Substitutions in a nanobody directed at arsenate reductase

Target, arsenate reductase from Oxalobacteraceae: MNTDITIYHNPRCTKSREALALLEQYSAQNKLQLHVIDYQKTPLTLAQLQAIQSQLATTVSSMVRDNEAEYAELNLAQADDVALLDAIAAHPKLLQRPIVVYRNRAVIGRPPELVHALFD

Starting nanobody: QVQLQESGGGLVQAGGSLRLSCTTSGFSYNVKLNSWFRQAPGEEREFVGAIRSRSGRTDYADSVKGRFTISRDNAKNTFYLQMNSLKTEDTAVYYCARIGLGSPPQFGIVWGQGTQVTVSS

The site lay mainly near the target's C-terminus. The binder's CDR3 loop rested on hydrophobic target residues Val107, Leu114 and Ala117, CDR1 on target His116 and Ala117, and CDR2 on target His116 and Asp120. All structures and binding outcomes were computed, and none came from an experiment. Numbering runs sequentially along each chain and follows no antibody scheme. Substitutions were always in the binder, and each candidate was built from and compared with the template, the best design up to that point.

The first candidate was Arg54→Tyr/Leu101→Tyr/Phe107→Asp. Arg54 had rested on target Asp120 and Leu101 on target Val107 and Ala117, while Phe107 grazed target Ala57 and Thr58. The result was a loss of predicted affinity. No reliable pose emerged, possibly because a bulkier ring and a new charge suited the hydrophobic patch poorly.

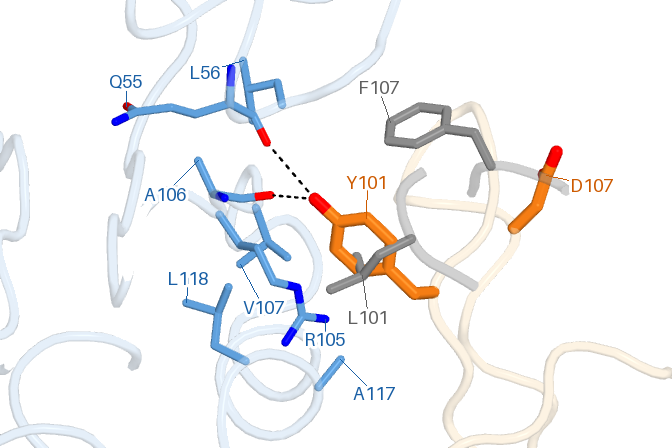
Leu101→Tyr/Phe107→Asp near target Leu56, Val107 and Ala117, with old side chains gray, new ones orange and target residues blue. Each close-up shows one of several predicted models, with close polar atoms joined by dashes; the text follows the consensus of the predictions, so the two can differ.

In Arg52→Lys/Asp59→Thr/Ile109→Phe, Arg52 had hydrogen-bonded to target His116, Asp59 had leaned on that histidine, and Ile109 had touched target Leu114. Recognition of the target was predicted to deteriorate. The binder could not be placed with confidence, and no single substitution could be blamed.

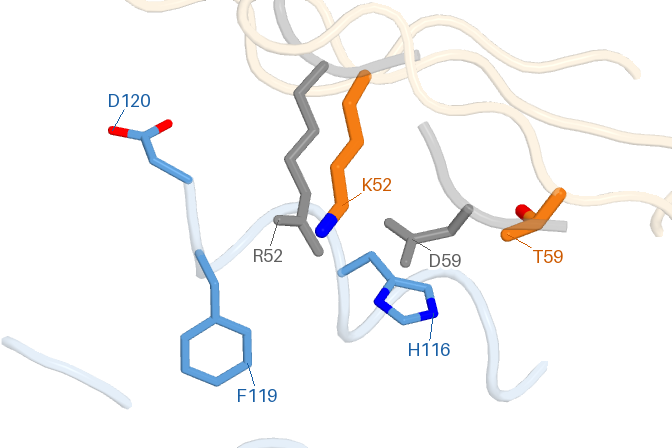
Arg52→Lys/Asp59→Thr beside target His116, Phe119 and Asp120.

Ser55→Lys replaced a CDR2 serine that only brushed target Asp120. The candidate roughly matched the template in predicted binding and was not kept. Lys55 settled against that aspartate and binder Arg52 against target Phe119, but binder Arg54 lost its contact with the aspartate, suggesting an even trade.

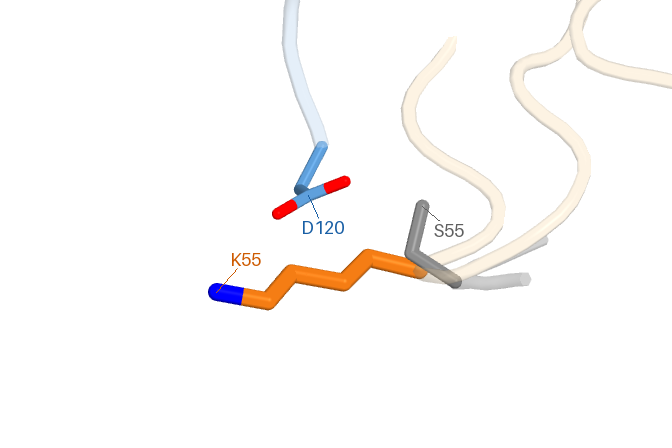
Ser55→Lys beside target Asp120.

Next came Tyr29→Arg/Lys32→Arg/Gln106→Gly. Of the old residues only Lys32 had a steady contact, lying on target Ala117 near the like charge of target Arg105. Predicted binding was enhanced, and this became the template. Arg32 kept the same neighbors, and the other new residues stayed off the target. Binder Arg52 gained a hydrogen bond to the backbone of target Phe119, so the benefit may have been indirect.

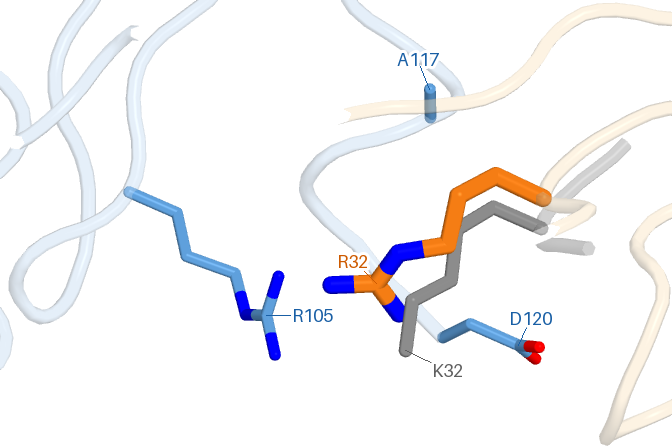
Lys32→Arg near target Arg105, Ala117 and Asp120.

Leu33→Phe/Arg52→Trp/Arg54→Lys/Ser55→Thr altered CDR1 and CDR2. Leu33 had lain on target His116 and Ala117, while hydrogen bonds joined Arg52 to target His116 and Phe119, and Arg54 and Ser55 to target Asp120. The modelled interaction was severely undermined, leaving no dependable pose. Crowding by the larger rings and disruption of the hydrogen bonds were both plausible causes.

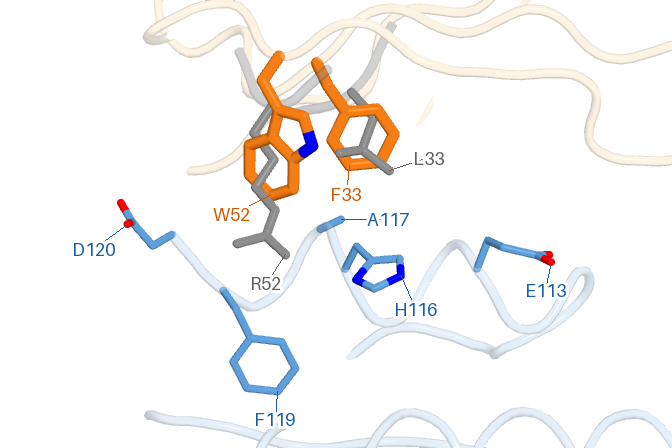
Leu33→Phe/Arg52→Trp near target His116, Ala117 and Phe119.

Ile99→Pro changed a CDR3 residue seated on target Leu114. Predicted binding dropped sharply, and the complex could not be modelled confidently. Proline restricts the backbone and lacks an amide hydrogen, so it may have distorted the base of the loop as well as removing a hydrophobic contact.

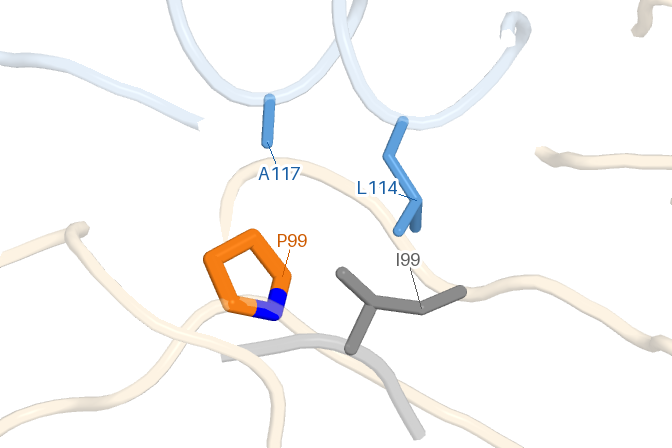
Ile99→Pro beside target Leu114 and Ala117.

Arg57→Lys exchanged a CDR2 residue that had no lasting contact with the target. It gave a gain in predicted affinity and was carried forward. Lys57 also stayed clear, although binder Phe107 now reached target Ile108. The local contacts did not explain the gain.

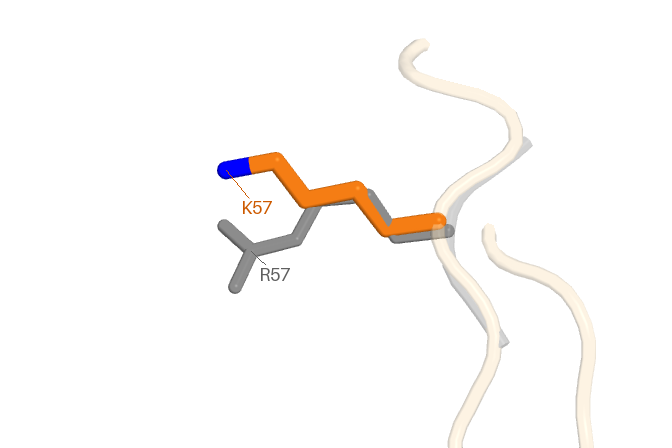
Arg57→Lys, with no target residue close enough to be drawn.

In Ser53→Trp/Leu101→Ile/Ser103→Glu/Pro105→Gly, the Ser53 backbone had hydrogen-bonded to target Asp120, and Leu101 had touched target Val107, Ala117 and Leu118. Ser103 and Pro105 had skimmed target Ala57. Recognition was predicted to improve, making this the new template. Ile101 lay against target Arg105, Ala117 and Leu118, the other new residues made only glancing contact, and binder Phe107 gained target Leu56. CDR3 may have seated better, but the contributions could not be separated.

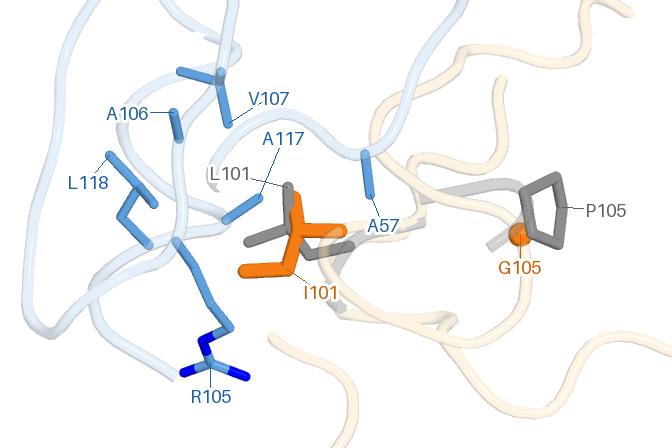
Leu101→Ile/Pro105→Gly near target Ala57, Arg105, Ala117 and Leu118.

Phe107→Leu replaced a residue nestled among target Leu56, Val107, Ile108 and Leu114, with a main-chain hydrogen bond to the first of these. The candidate fell far short of the template in predicted binding. Of those partners Leu107 retained only target Val107, and binder Ile101 lost target Leu118. Leucine was probably too small to span the surface that the ring had covered.

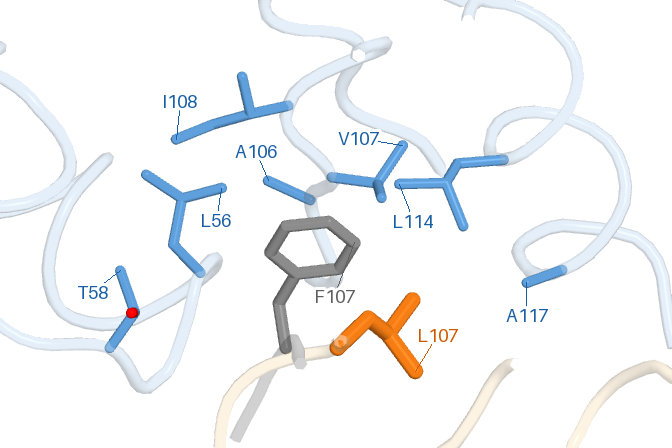
Phe107→Leu among target Leu56, Val107, Ile108 and Leu114.

Trp53→Ala/Ile101→Leu/Pro104→Gly/Ile109→Met was then examined. Ile101 had contacted target Arg105, Ala117 and Leu118, and Ile109 target Leu114, while Trp53 and Pro104 made little or no contact. Predicted binding was greatly diminished. Met109 kept its partner and the Ala53 backbone bonded to target Asp120, but Leu101 held only target Arg105, and binder Phe107 parted from target Leu56. Looser CDR3 packing apparently outweighed the hydrogen bonds gained.

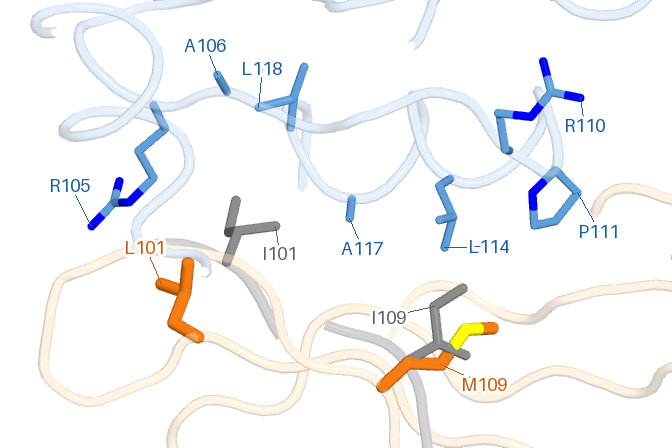
Ile101→Leu/Ile109→Met near target Arg105, Leu114, Ala117 and Leu118.

Pro104→Arg changed a CDR3 proline with no regular target partner. The modelled interaction was weakened. Arg104 merely grazed target Ala57 and Thr59. Although the loop made new contacts with target Arg105, binder Ile101 left target Ala117 and Leu118, and binder Phe107 lost its hydrogen bond to target Leu56. The proline may therefore have helped hold the loop's shape.

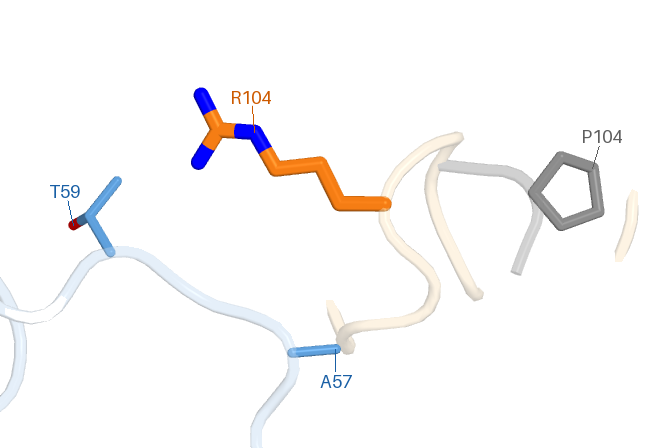
Pro104→Arg near target Ala57 and Thr59, with the old binder laid onto the new pose.

In Trp53→Ser/Ile101→Leu/Phe107→Leu, Trp53 had brushed target Asp120, while Ile101 and Phe107 had covered the patch that includes target Leu56, Val107 and Leu118. Predicted binding fell steeply. Ser53 remained peripheral, Leu101 kept only target Leu118, and Leu107 scarcely reached target Thr58. The loss was consistent with that from Phe107→Leu alone.

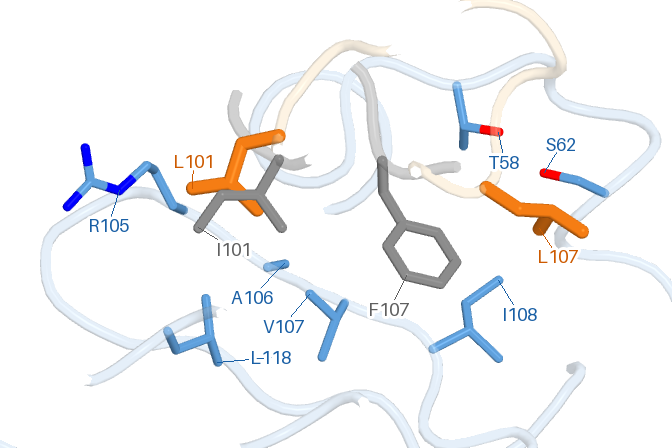
Ile101→Leu/Phe107→Leu near target Thr58, Val107, Ile108 and Leu118.

Ile109→Asn put a polar amide where isoleucine had rested on target Leu114. A large loss of predicted affinity followed, with no trustworthy pose. Asparagine would probably give up water here without finding a hydrogen-bond partner on the leucine side chain.

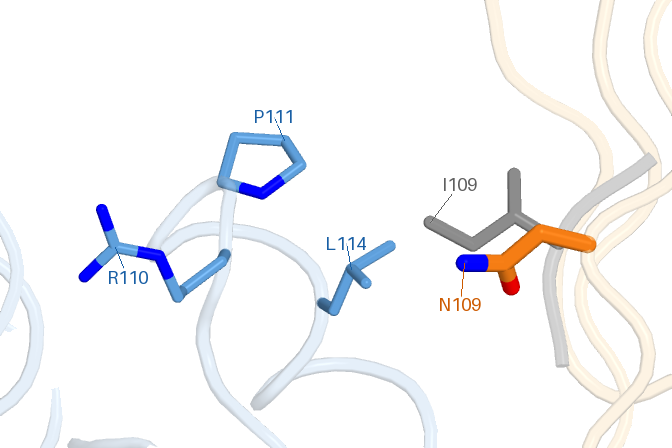
Ile109→Asn beside target Arg110, Pro111 and Leu114.

Trp53→Arg replaced a CDR2 ring in marginal contact with target Asp120. Recognition was predicted to improve, and the substitution entered the template. Arg53 touched the aspartate just as lightly, so the contacts offered no clear explanation. Longer-range charge attraction or removal of an exposed aromatic group may have helped.

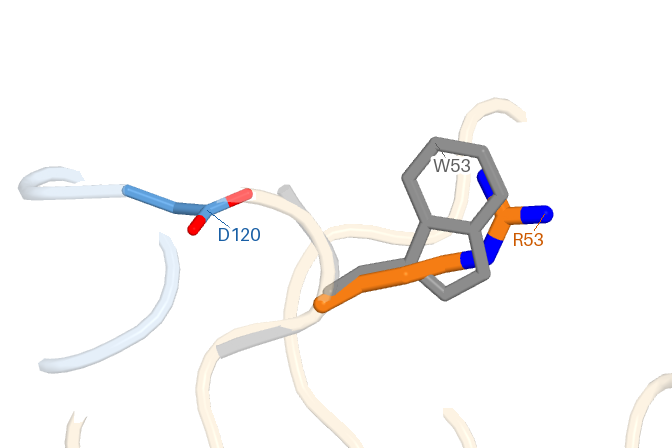
Trp53→Arg near target Asp120.

Arg54→Lys/Ser55→Val/Ile101→Pro/Phe107→Val changed both the CDR2 pair that hydrogen-bonded to target Asp120 and the CDR3 pair on the hydrophobic patch. The candidate underperformed the template in predicted binding, and its pose shifted. Lys54 formed a salt bridge with target Asp120, but Val55 disengaged, Pro101 kept only target Arg105, and the new valine at 107 met just target Val107 and Ala117. The salt bridge seemingly could not offset the lost packing and hydrogen bonds.

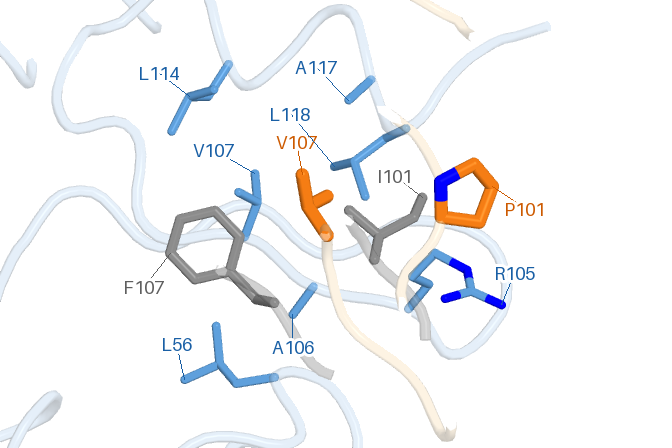
Ile101→Pro/Phe107→Val near target Leu56, Arg105, Val107 and Ala117.

Gly102→Pro was examined at a CDR3 position that lightly touched target Arg105. Predicted binding was much diminished, and no convincing pose was found. The loop may need a backbone conformation that glycine allows and proline does not.

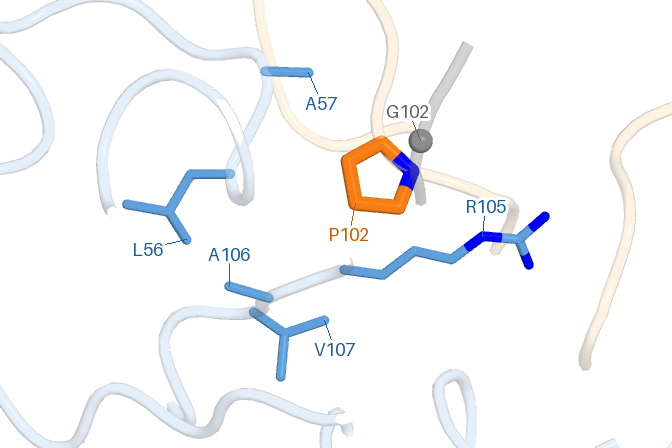
Gly102→Pro near target Leu56, Ala57 and Arg105.

In Arg54→Lys/Phe107→Met/Ile109→Trp, Arg54 had engaged target Asp120, Phe107 had bridged target Leu56 and Leu114, and Ile109 had shared the latter. The modelled interaction was badly undermined, and the binder's placement became uncertain. Loss of the ring at 107 and excess bulk at 109 could each have contributed.

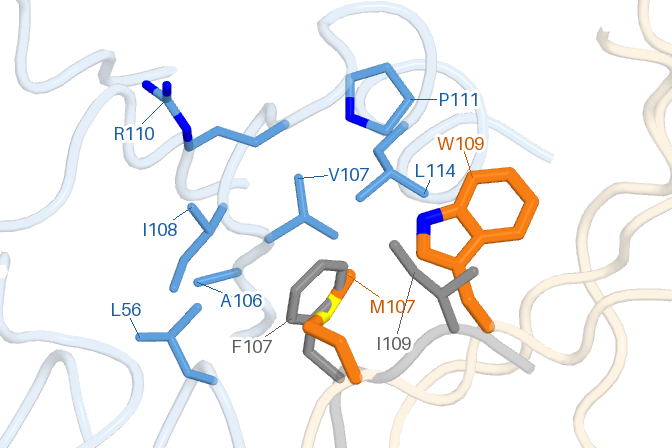
Phe107→Met/Ile109→Trp near target Leu56, Ile108, Pro111 and Leu114.

In Asn34→Asp/Arg53→Ser/Ile101→Leu, Asn34 had made no steady contact, Arg53 had skimmed target Asp120, and Ile101 had lain on target Arg105, Ala117 and Leu118. Predicted binding dropped markedly. Asp34 and Ser53 added no contacts, Leu101 only grazed target Arg105, and binder Phe107 lost target Leu56. Poorer CDR3 seating was a likely cause, though the more negative charge may also have mattered.

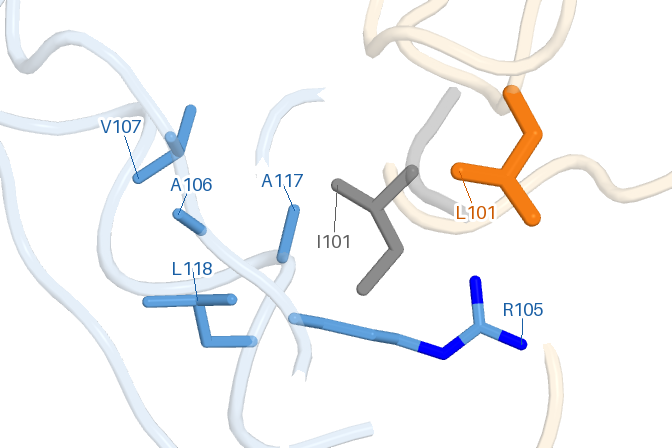
Ile101→Leu near target Arg105, Ala117 and Leu118.

The best design overall was the template produced by Trp53→Arg, which was predicted to bind far better than the starting nanobody. It differed from the start by Tyr29→Arg/Lys32→Arg/Ser53→Arg/Arg57→Lys/Leu101→Ile/Ser103→Glu/Pro105→Gly/Gln106→Gly, and its interface was modelled with confidence.

Final nanobody: QVQLQESGGGLVQAGGSLRLSCTTSGFSRNVRLNSWFRQAPGEEREFVGAIRRRSGKTDYADSVKGRFTISRDNAKNTFYLQMNSLKTEDTAVYYCARIGIGEPGGFGIVWGQGTQVTVSS

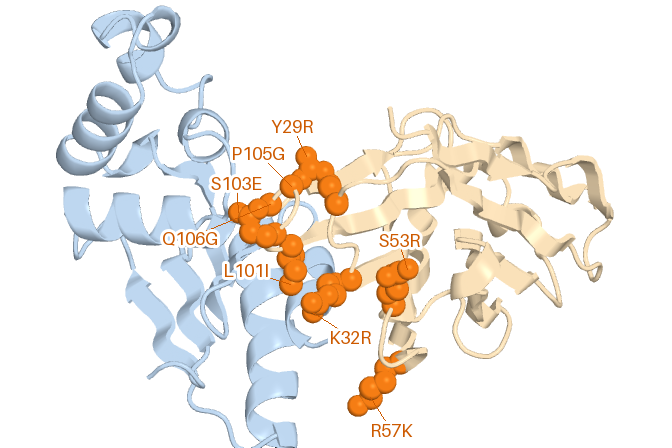
The final complex, with the target pale blue, the binder pale orange and side chains that differ from the start as orange spheres.

For this target, the predictions favored a closely fitted hydrophobic CDR3. Binder position 107 was best served by phenylalanine spanning target Leu56, Thr58, Val107, Ile108 and Leu114, and positions 99 and 109 by isoleucine against target Leu114. Isoleucine at 101 covered target Arg105, Ala117 and Leu118, although it was never compared with leucine in isolation. In CDR2 they favored hydrogen-bond donors, with Arg52 meeting the backbone of target Phe119, Arg54 and Ser55 meeting target Asp120, and arginine rather than tryptophan nearby at 53. Binder Arg32, Leu33 and Asp59 lay around target His116 and Ala117, while framework residues Phe37 and Phe47, never varied, rested on target Pro111 and Glu113. The predictions disfavored a non-aromatic residue at binder position 107, a polar one such as asparagine at 109, proline at 99 or 102, and replacement of Pro104. Added aromatic bulk at 33, 52, 101 or 109 also fared poorly, but was tested only alongside other substitutions.